Editing a minibinder against a MerR regulatory protein

The starting design is a helical minibinder of 94 residues, modelled against the regulatory protein MerR from Planctomycetia, possibly a single domain of it.

Target: MTELQNIEERLARIEDVLQSLQLPKKEKYFYSTAEVAERLGLSQWYVRRLCALGEIKAEKHPENGRFLIPAKEVQRIESRRDALK

Starting design: NLKSPNEVFDELLDRVFDRIVERQLGGVSDRDLRRRVKLKILFRLHVFRQYLMRRYGGYEYIIPEQRREIERELERLARRIERDAARQVREELQ

This is the structural model for those sequences.
């Protein structure tokens, strides 16, 4: 019984180490409206409307027109939400 | 054909949002005023959407009777939102 649990725990630690060895995320990264919605506990509908109004800074994907929200913008929104009640 | 809660909510809320904006802000050129009023409308509709998720979000599909009930509730809210939006526009354009 504990043999499988020990193996799973070792795999989880290895995954953590591999994740920490993957350098870094200075490069730009975009989130979808669905991902931002999930992260903030909001509906995707609300996030899309906020993007359309310019309240969430977003770029549009050149091929499909979907909003791409820069990671820096997500950090900004999270910082303001946490600081403001 | 029957639609999911999310499909119904988004369809109805998009329709009402666009309608209120056109009716109450279509003649307003002040960009900051338009933005502030739109945000108030959007937030109130967002809060209503949270209510809809609590009441109807557990169904796989929304049946016609439920859709009609949702529409009636939404229209009552929309009238209140429109009244408040019109008042704000008048007050800020003085």
């Amino acid at each position: 019984m504990t043999e499988l649990q020990n193996i799973e725990e070792r795999l989880a630690r290895i995954e953590d180490v591999l994740q920490s060895l993957q350098l870094p995320k200075k490069e730009k990264y975009f989130y979808s409206t669905a991902e931002v919605a999930e992260r903030l506990g909001l509906s995707q509908w609300y996030v899309r409307r906020l993007c359309a109004l310019g309240e969430i800074k977003a770029e549009k994907h050149p091929e499909n027109g979907r909003f791409l929200i820069p990671a820096k913008e997500v950090q900004r929104i999270e910082s303001r939400r946490d600081a403001l009640k | 054909n029957l639609k999911s809660p999310n499909e119904v909510f988004d369809e109805l809320l998009d329709r009402v949002f666009d309608r209120i904006v056109e009716r109450q802000l279509g003649g307003v050129s002040d960009r900051d005023l338009r933005r502030r009023v739109k945000l108030k409308i959007l937030f109130r509709l967002h809060v209503f959407r949270q209510y809809l998720m609590r009441r109807y979000g557990g169904y796989e599909y929304i049946i016609p009777e439920q859709r009609r009930e949702i529409e009636r509730e939404l229209e009552r809210l929309a009238r209140r939102i429109e009244r408040d939006a019109a008042r704000q526009v008048r007050e800020e354009l003085q």

The binder sits on the target through its first two helices. Helix 1 lies against the target's Trp45 and sets aspartates opposite target Arg48 and Arg49. Helix 2 covers target Trp45, Tyr46, Arg49, Leu50 and Leu53 and reaches Ser43 and Glu55 in the neighbouring loops.

All structures and binding outcomes here are computed predictions, not laboratory measurements. Every edit is to the binder, and each mutant is compared with the parent sequence, the best design up to that point.

1. What does K3R+R76E do, when neither Lys3, in a binder loop, nor Arg76, on helix 3, steadily touches the target? Result: The mutant is predicted to bind better and becomes the parent sequence. The new residues make no steady contact either, so the interface offers no explanation.

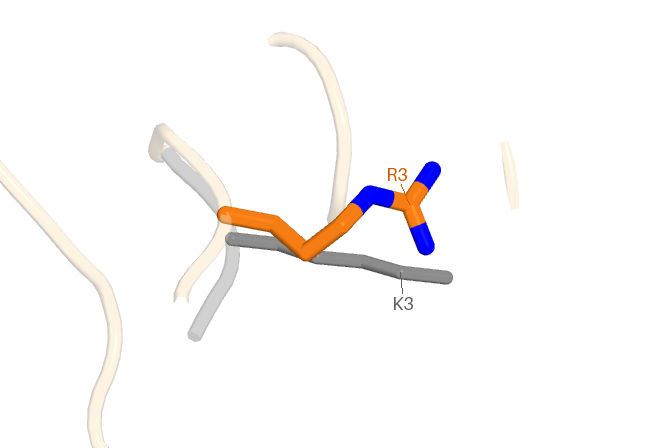
K3R, with the old side chain gray and the new one orange; target residues, blue in these close-ups, are too distant to appear. These views use one predicted model apiece and draw its polar contacts as dashes; the discussion ignores those that don't recur across predictions.

2. Binder Leu13, on helix 1, rests against target Trp45. How does L13F fare? Result: A predicted gain, and the edit is kept. Phe13 meets the same tryptophan, perhaps favorably as one aromatic ring against another. Binder His46 gains a hydrogen bond to target Ser43, while binder Asp10 leaves target Trp45 and binder Arg49 leaves Ser43.

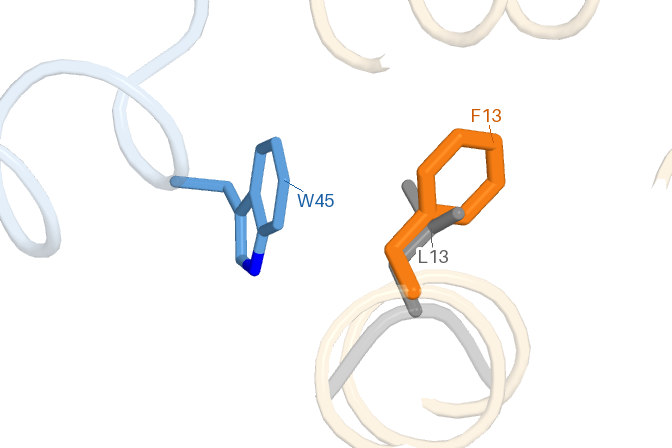
L13F beside target Trp45.

3. On helix 2, binder Leu42 nestles among target Trp45, Tyr46, Arg49 and Leu50, and binder Leu45 touches that tryptophan. What follows from L42M+L45V? Result: A large predicted loss, with no reliable placement of the binder. Flexible methionine and shorter valine may fit this hydrophobic patch less snugly, but their effects cannot be separated.

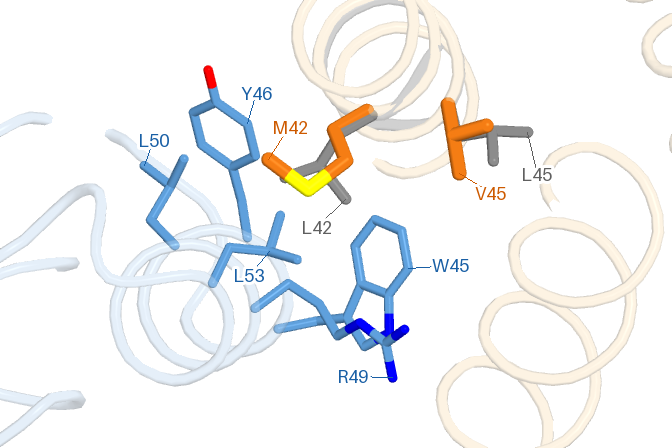
L42M+L45V overlaid on the parent sequence's pose, with target Trp45, Tyr46, Arg49, Leu50 and Leu53.

4. What about L42F alone, replacing the leucine that spans target Trp45, Tyr46, Arg49 and Leu50? Result: The mutant is predicted to bind far worse, and its position is uncertain. Phenylalanine is hydrophobic too, so the likely problem is shape: a broad, rigid ring where a compact branch fits.

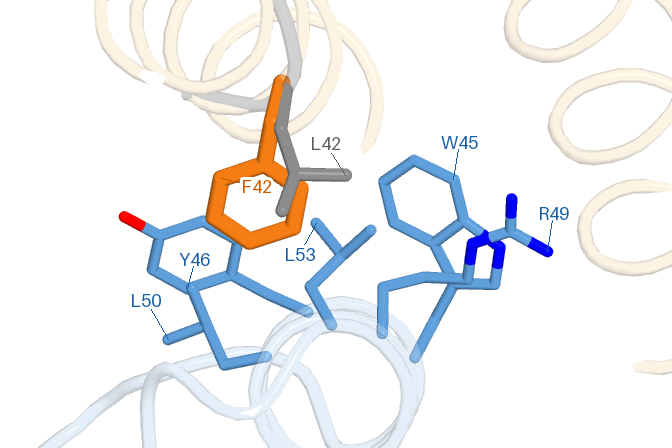
L42F overlaid on the parent sequence's pose, with target Trp45, Tyr46, Arg49, Leu50 and Leu53.

5. Binder Asp10, on helix 1, forms a salt bridge with target Arg48. What is the effect of D10Y? Result: The modelled interface deteriorates sharply, leaving no dependable pose. Tyrosine removes the negative charge and adds bulk, and either could be responsible.

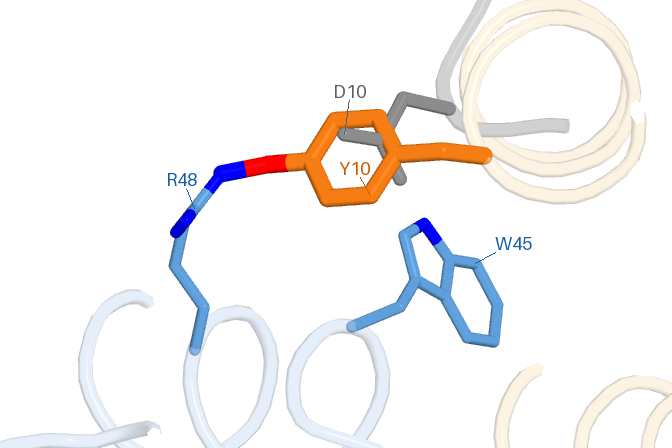
D10Y near target Trp45 and Arg48.

6. Binder Phe17, on helix 1, leans on target Arg49, and binder Lys38, on helix 2, on target Leu53. How does F17L+K38T compare? Result: Predicted binding is about unchanged, and the parent sequence stays. Leu17 touches target Trp45 as well as Arg49, and Thr38 still meets target Leu53. Neither the ring nor the positive charge seems essential, although the edits could offset each other.

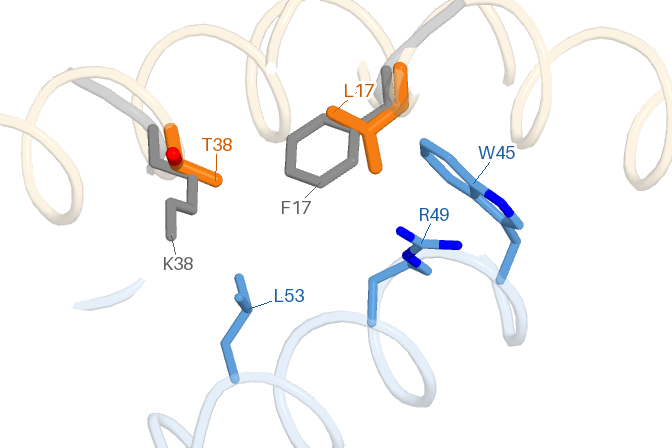
F17L+K38T with target Trp45, Arg49 and Leu53.

7. What happens with F17W+L42M, which changes the phenylalanine against target Arg49 and the leucine amid target Trp45, Tyr46, Arg49 and Leu50? Result: A predicted loss. Trp17 adds contact with target Trp45, while Met42 gives up that residue and, along with binder Leu39, reaches target Leu53. Binder Asp14 and Asp18 lose their salt bridges to target Arg49, suggesting that the repacking disturbs a valuable charge pairing.

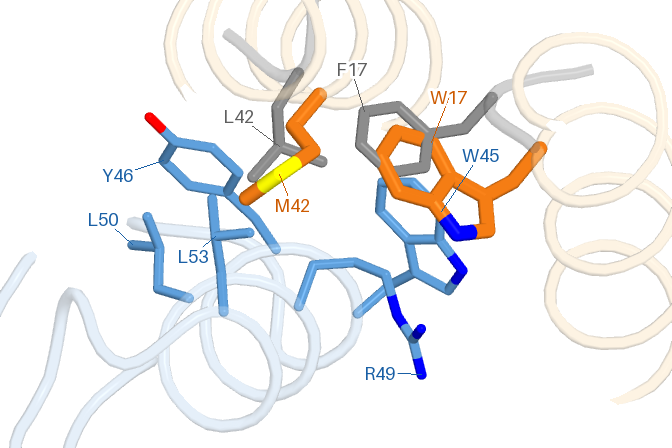
F17W+L42M with target Trp45, Tyr46, Arg49, Leu50 and Leu53.

8. Binder Asp10 pairs with target Arg48, and binder Arg35, on helix 2, with target Glu55. What comes of D10T+R35Q? Result: The mutant is predicted to bind worse. Thr10 only grazes target Trp45 and Arg48, and Gln35 hydrogen-bonds to the backbone of target Leu53. That bond probably cannot make up for the lost salt bridges, though each edit's share is unknown.

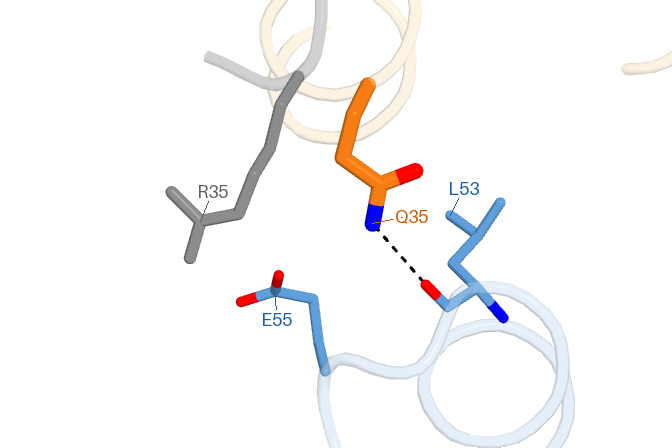
R35Q with target Leu53 and Glu55.

9. Binder Leu39, on helix 2, lies against target Glu55. What does L39Y bring? Result: The modelled interface deteriorates. Tyr39 keeps that contact and adds target Leu50, but binder Leu45 slips off target Trp45, and binder His46 loses target Leu42 and its hydrogen bond to Ser43. The larger ring may shift the helix.

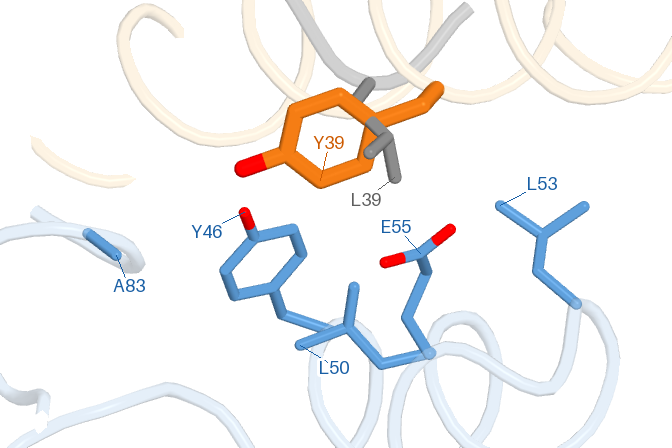
L39Y with target Tyr46, Leu50, Leu53, Glu55 and Ala83.

10. Binder Phe43, also on helix 2, sits against target Tyr46. How does F43M turn out? Result: A large predicted loss. Met43 still touches the tyrosine, so the contacts do not account for the drop. A flat aromatic face may support the packing better than a flexible chain.

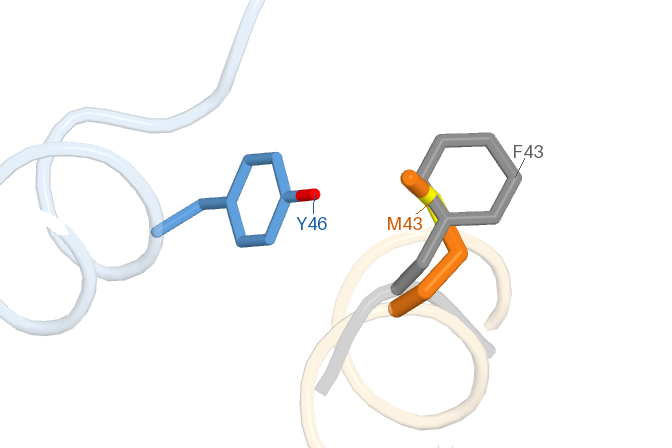
F43M beside target Tyr46.

11. Binder Phe13 contacts target Trp45, while binder Val47, on helix 2, has no steady partner. What does F13L+V47H do? Result: The modelled interface improves, and this mutant becomes the parent sequence. Leu13 stays on target Trp45, and His47 brushes target Lys85. Binder Asp10, Leu39 and Arg49 regain target Trp45, Leu53 and Ser43 respectively, while binder Leu45 and His46 lose some contact. Because F13L undoes an earlier predicted gain, V47H is the likely contributor, though its faint contact explains little.

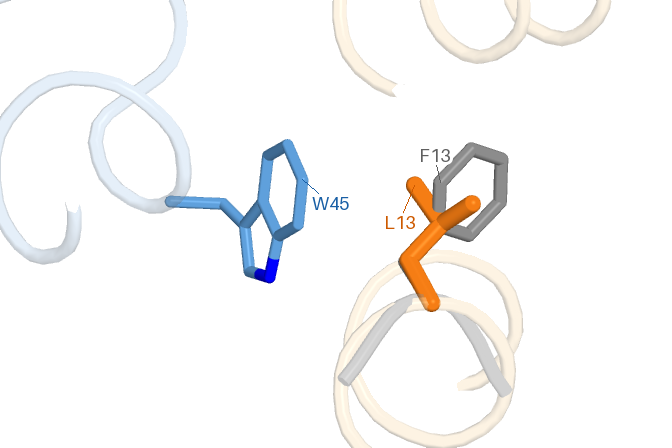
F13L beside target Trp45.

12. Binder Asp18, on helix 1, forms a salt bridge with target Arg49, and binder Leu45 now just skims target Trp45. What is the outcome of D18N+L45E? Result: The mutant is predicted to bind much worse and finds no convincing pose. Asparagine cannot supply the arginine's countercharge, and glutamate brings charge into a hydrophobic spot. Either or both may matter.

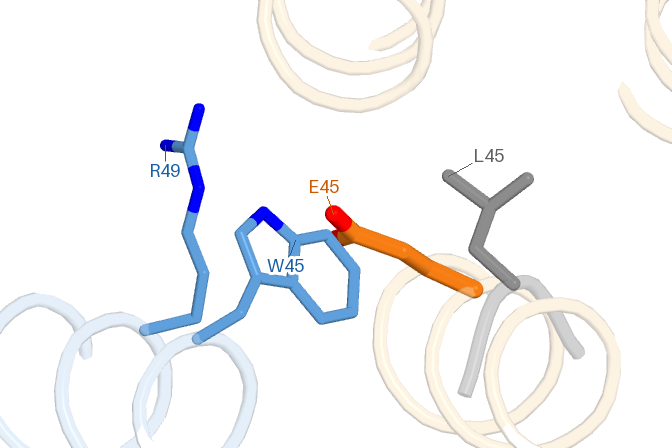
L45E overlaid on the parent sequence's pose, with target Trp45 and Arg49.

13. Binder Asp14, on helix 1, hydrogen-bonds to target Trp45 and forms a salt bridge with target Arg49. How does D14A compare? Result: A steep predicted loss. Ala14 hardly reaches either residue. The carboxylate appears important because it serves both the tryptophan's ring NH and the arginine's positive charge, which a methyl group cannot do.

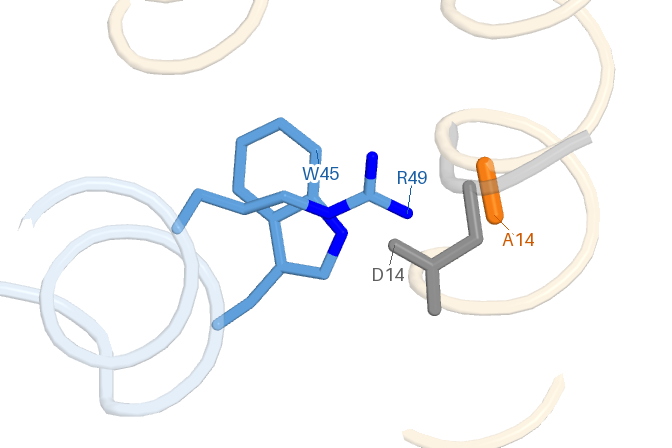
D14A with target Trp45 and Arg49.

14. What about D14M+R49M, replacing that aspartate and the binder's own Arg49, which lies on helix 2 against target Ser43 and Trp45? Result: The modelled interface deteriorates severely, with no settled pose. Methionine cannot reproduce Asp14's polar bonds, which may be reason enough, so the effect of R49M remains unclear.

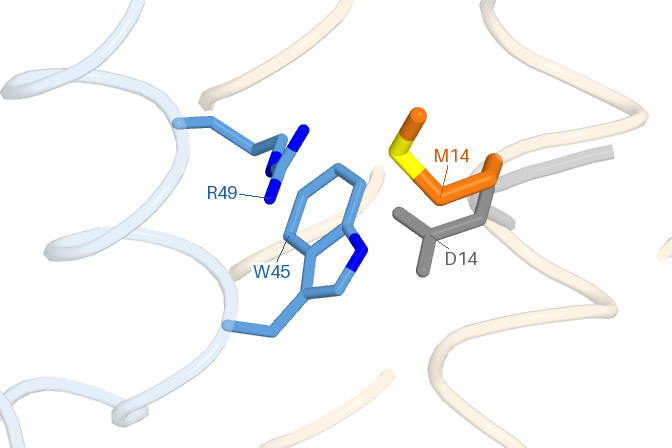
D14M with target Trp45 and Arg49.

15. Binder Leu13 touches target Trp45, and binder Leu39 touches target Leu53 and Glu55. What follows from L13W+L39I? Result: The mutant is predicted to bind worse. Trp13 stays on target Trp45, and contacts around that residue and Ser43 rearrange much as with Phe13. However, Ile39 loses target Leu53, and binder Leu42 loses target Leu50. Looser packing along helix 2 is a plausible cause, though neither edit is isolated.

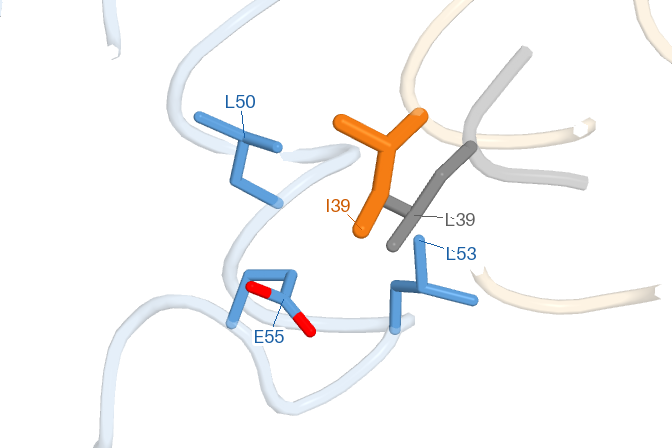
L39I with target Leu50, Leu53 and Glu55.

16. What does D14I+L39Y do to the aspartate linking target Trp45 and Arg49 and the leucine against target Leu53 and Glu55? Result: A large predicted loss, and the binder cannot be placed reliably. This fits earlier mutants: isoleucine lacks the carboxylate, and L39Y is unfavorable on its own.

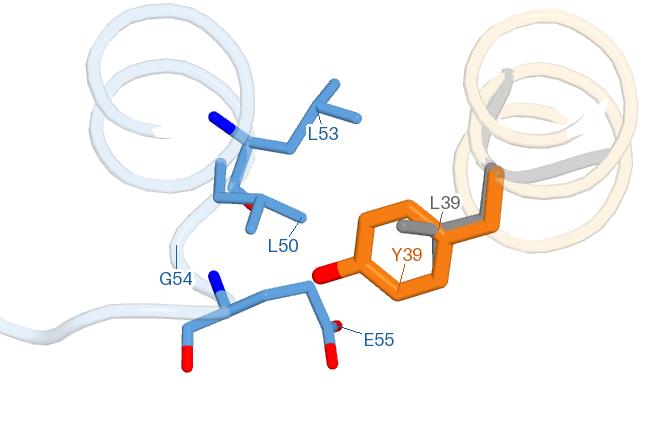
L39Y overlaid on the parent sequence's pose, with target Leu50, Leu53, Gly54 and Glu55.

17. Binder Lys38 rests on target Leu53, and binder His47 lightly touches target Lys85. How does K38A+H47R fare? Result: The mutant is predicted to bind better, and both edits are kept. Ala38 still meets target Leu53, and Arg47 only skims target Lys85. The contacts do not explain the gain, though alanine favors helices and may suit its nonpolar neighbour.

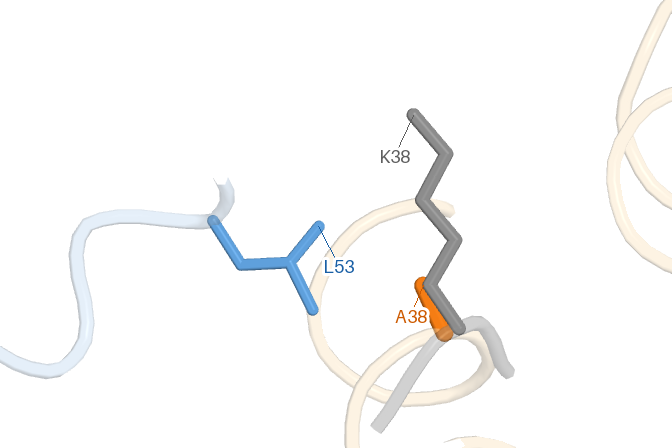
K38A beside target Leu53.

The best design overall is this last mutant, K3R+K38A+V47R+R76E relative to the start, with Leu13 restored. It is predicted to bind far better than the starting design, and its interface is modelled with confidence.

Final design: NLRSPNEVFDELLDRVFDRIVERQLGGVSDRDLRRRVALKILFRLHRFRQYLMRRYGGYEYIIPEQRREIERELEELARRIERDAARQVREELQ

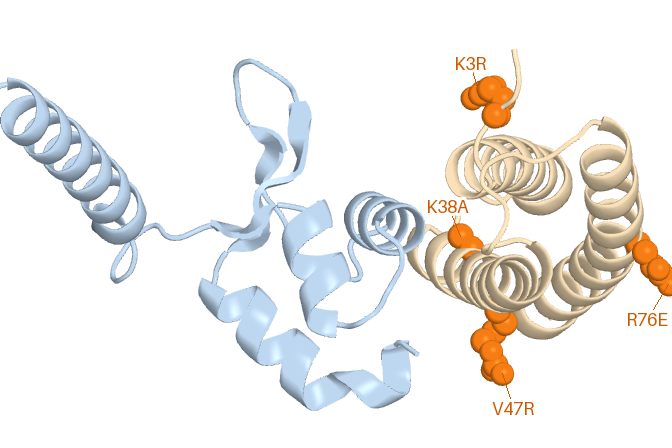
The final complex, with the target pale blue, the binder pale orange and side chains that differ from the start as orange spheres.

What does this target want from a binder? The predictions favor acidic side chains on helix 1 facing the target's arginines. Binder Asp14, bonded to target Trp45 and Arg49, is the clearest case: every mutant replacing it shows a large predicted loss. Binder Asp10 also looks worth keeping, although in the final model it rests on target Trp45 without its salt bridge. Binder Asp18, opposite target Arg49, and Arg35, opposite target Glu55, are supported only by paired edits.

For packing, the predictions favor leucine at binder position 42, amid target Trp45, Tyr46, Arg49, Leu50 and Leu53, and at 39, against target Leu53 and Glu55. They favor phenylalanine at 43, which contacts target Lys85 in the final model. Binder position 13 accepts leucine or phenylalanine, 17 appears to tolerate leucine, and 38 can be small.

They argue against aromatic rings at binder positions 10, 39 and 42, methionine at 43, and removing the charges that complement the target's. The retained edits all lie at the rim of the interface or away from it, leaving the central residues as they began.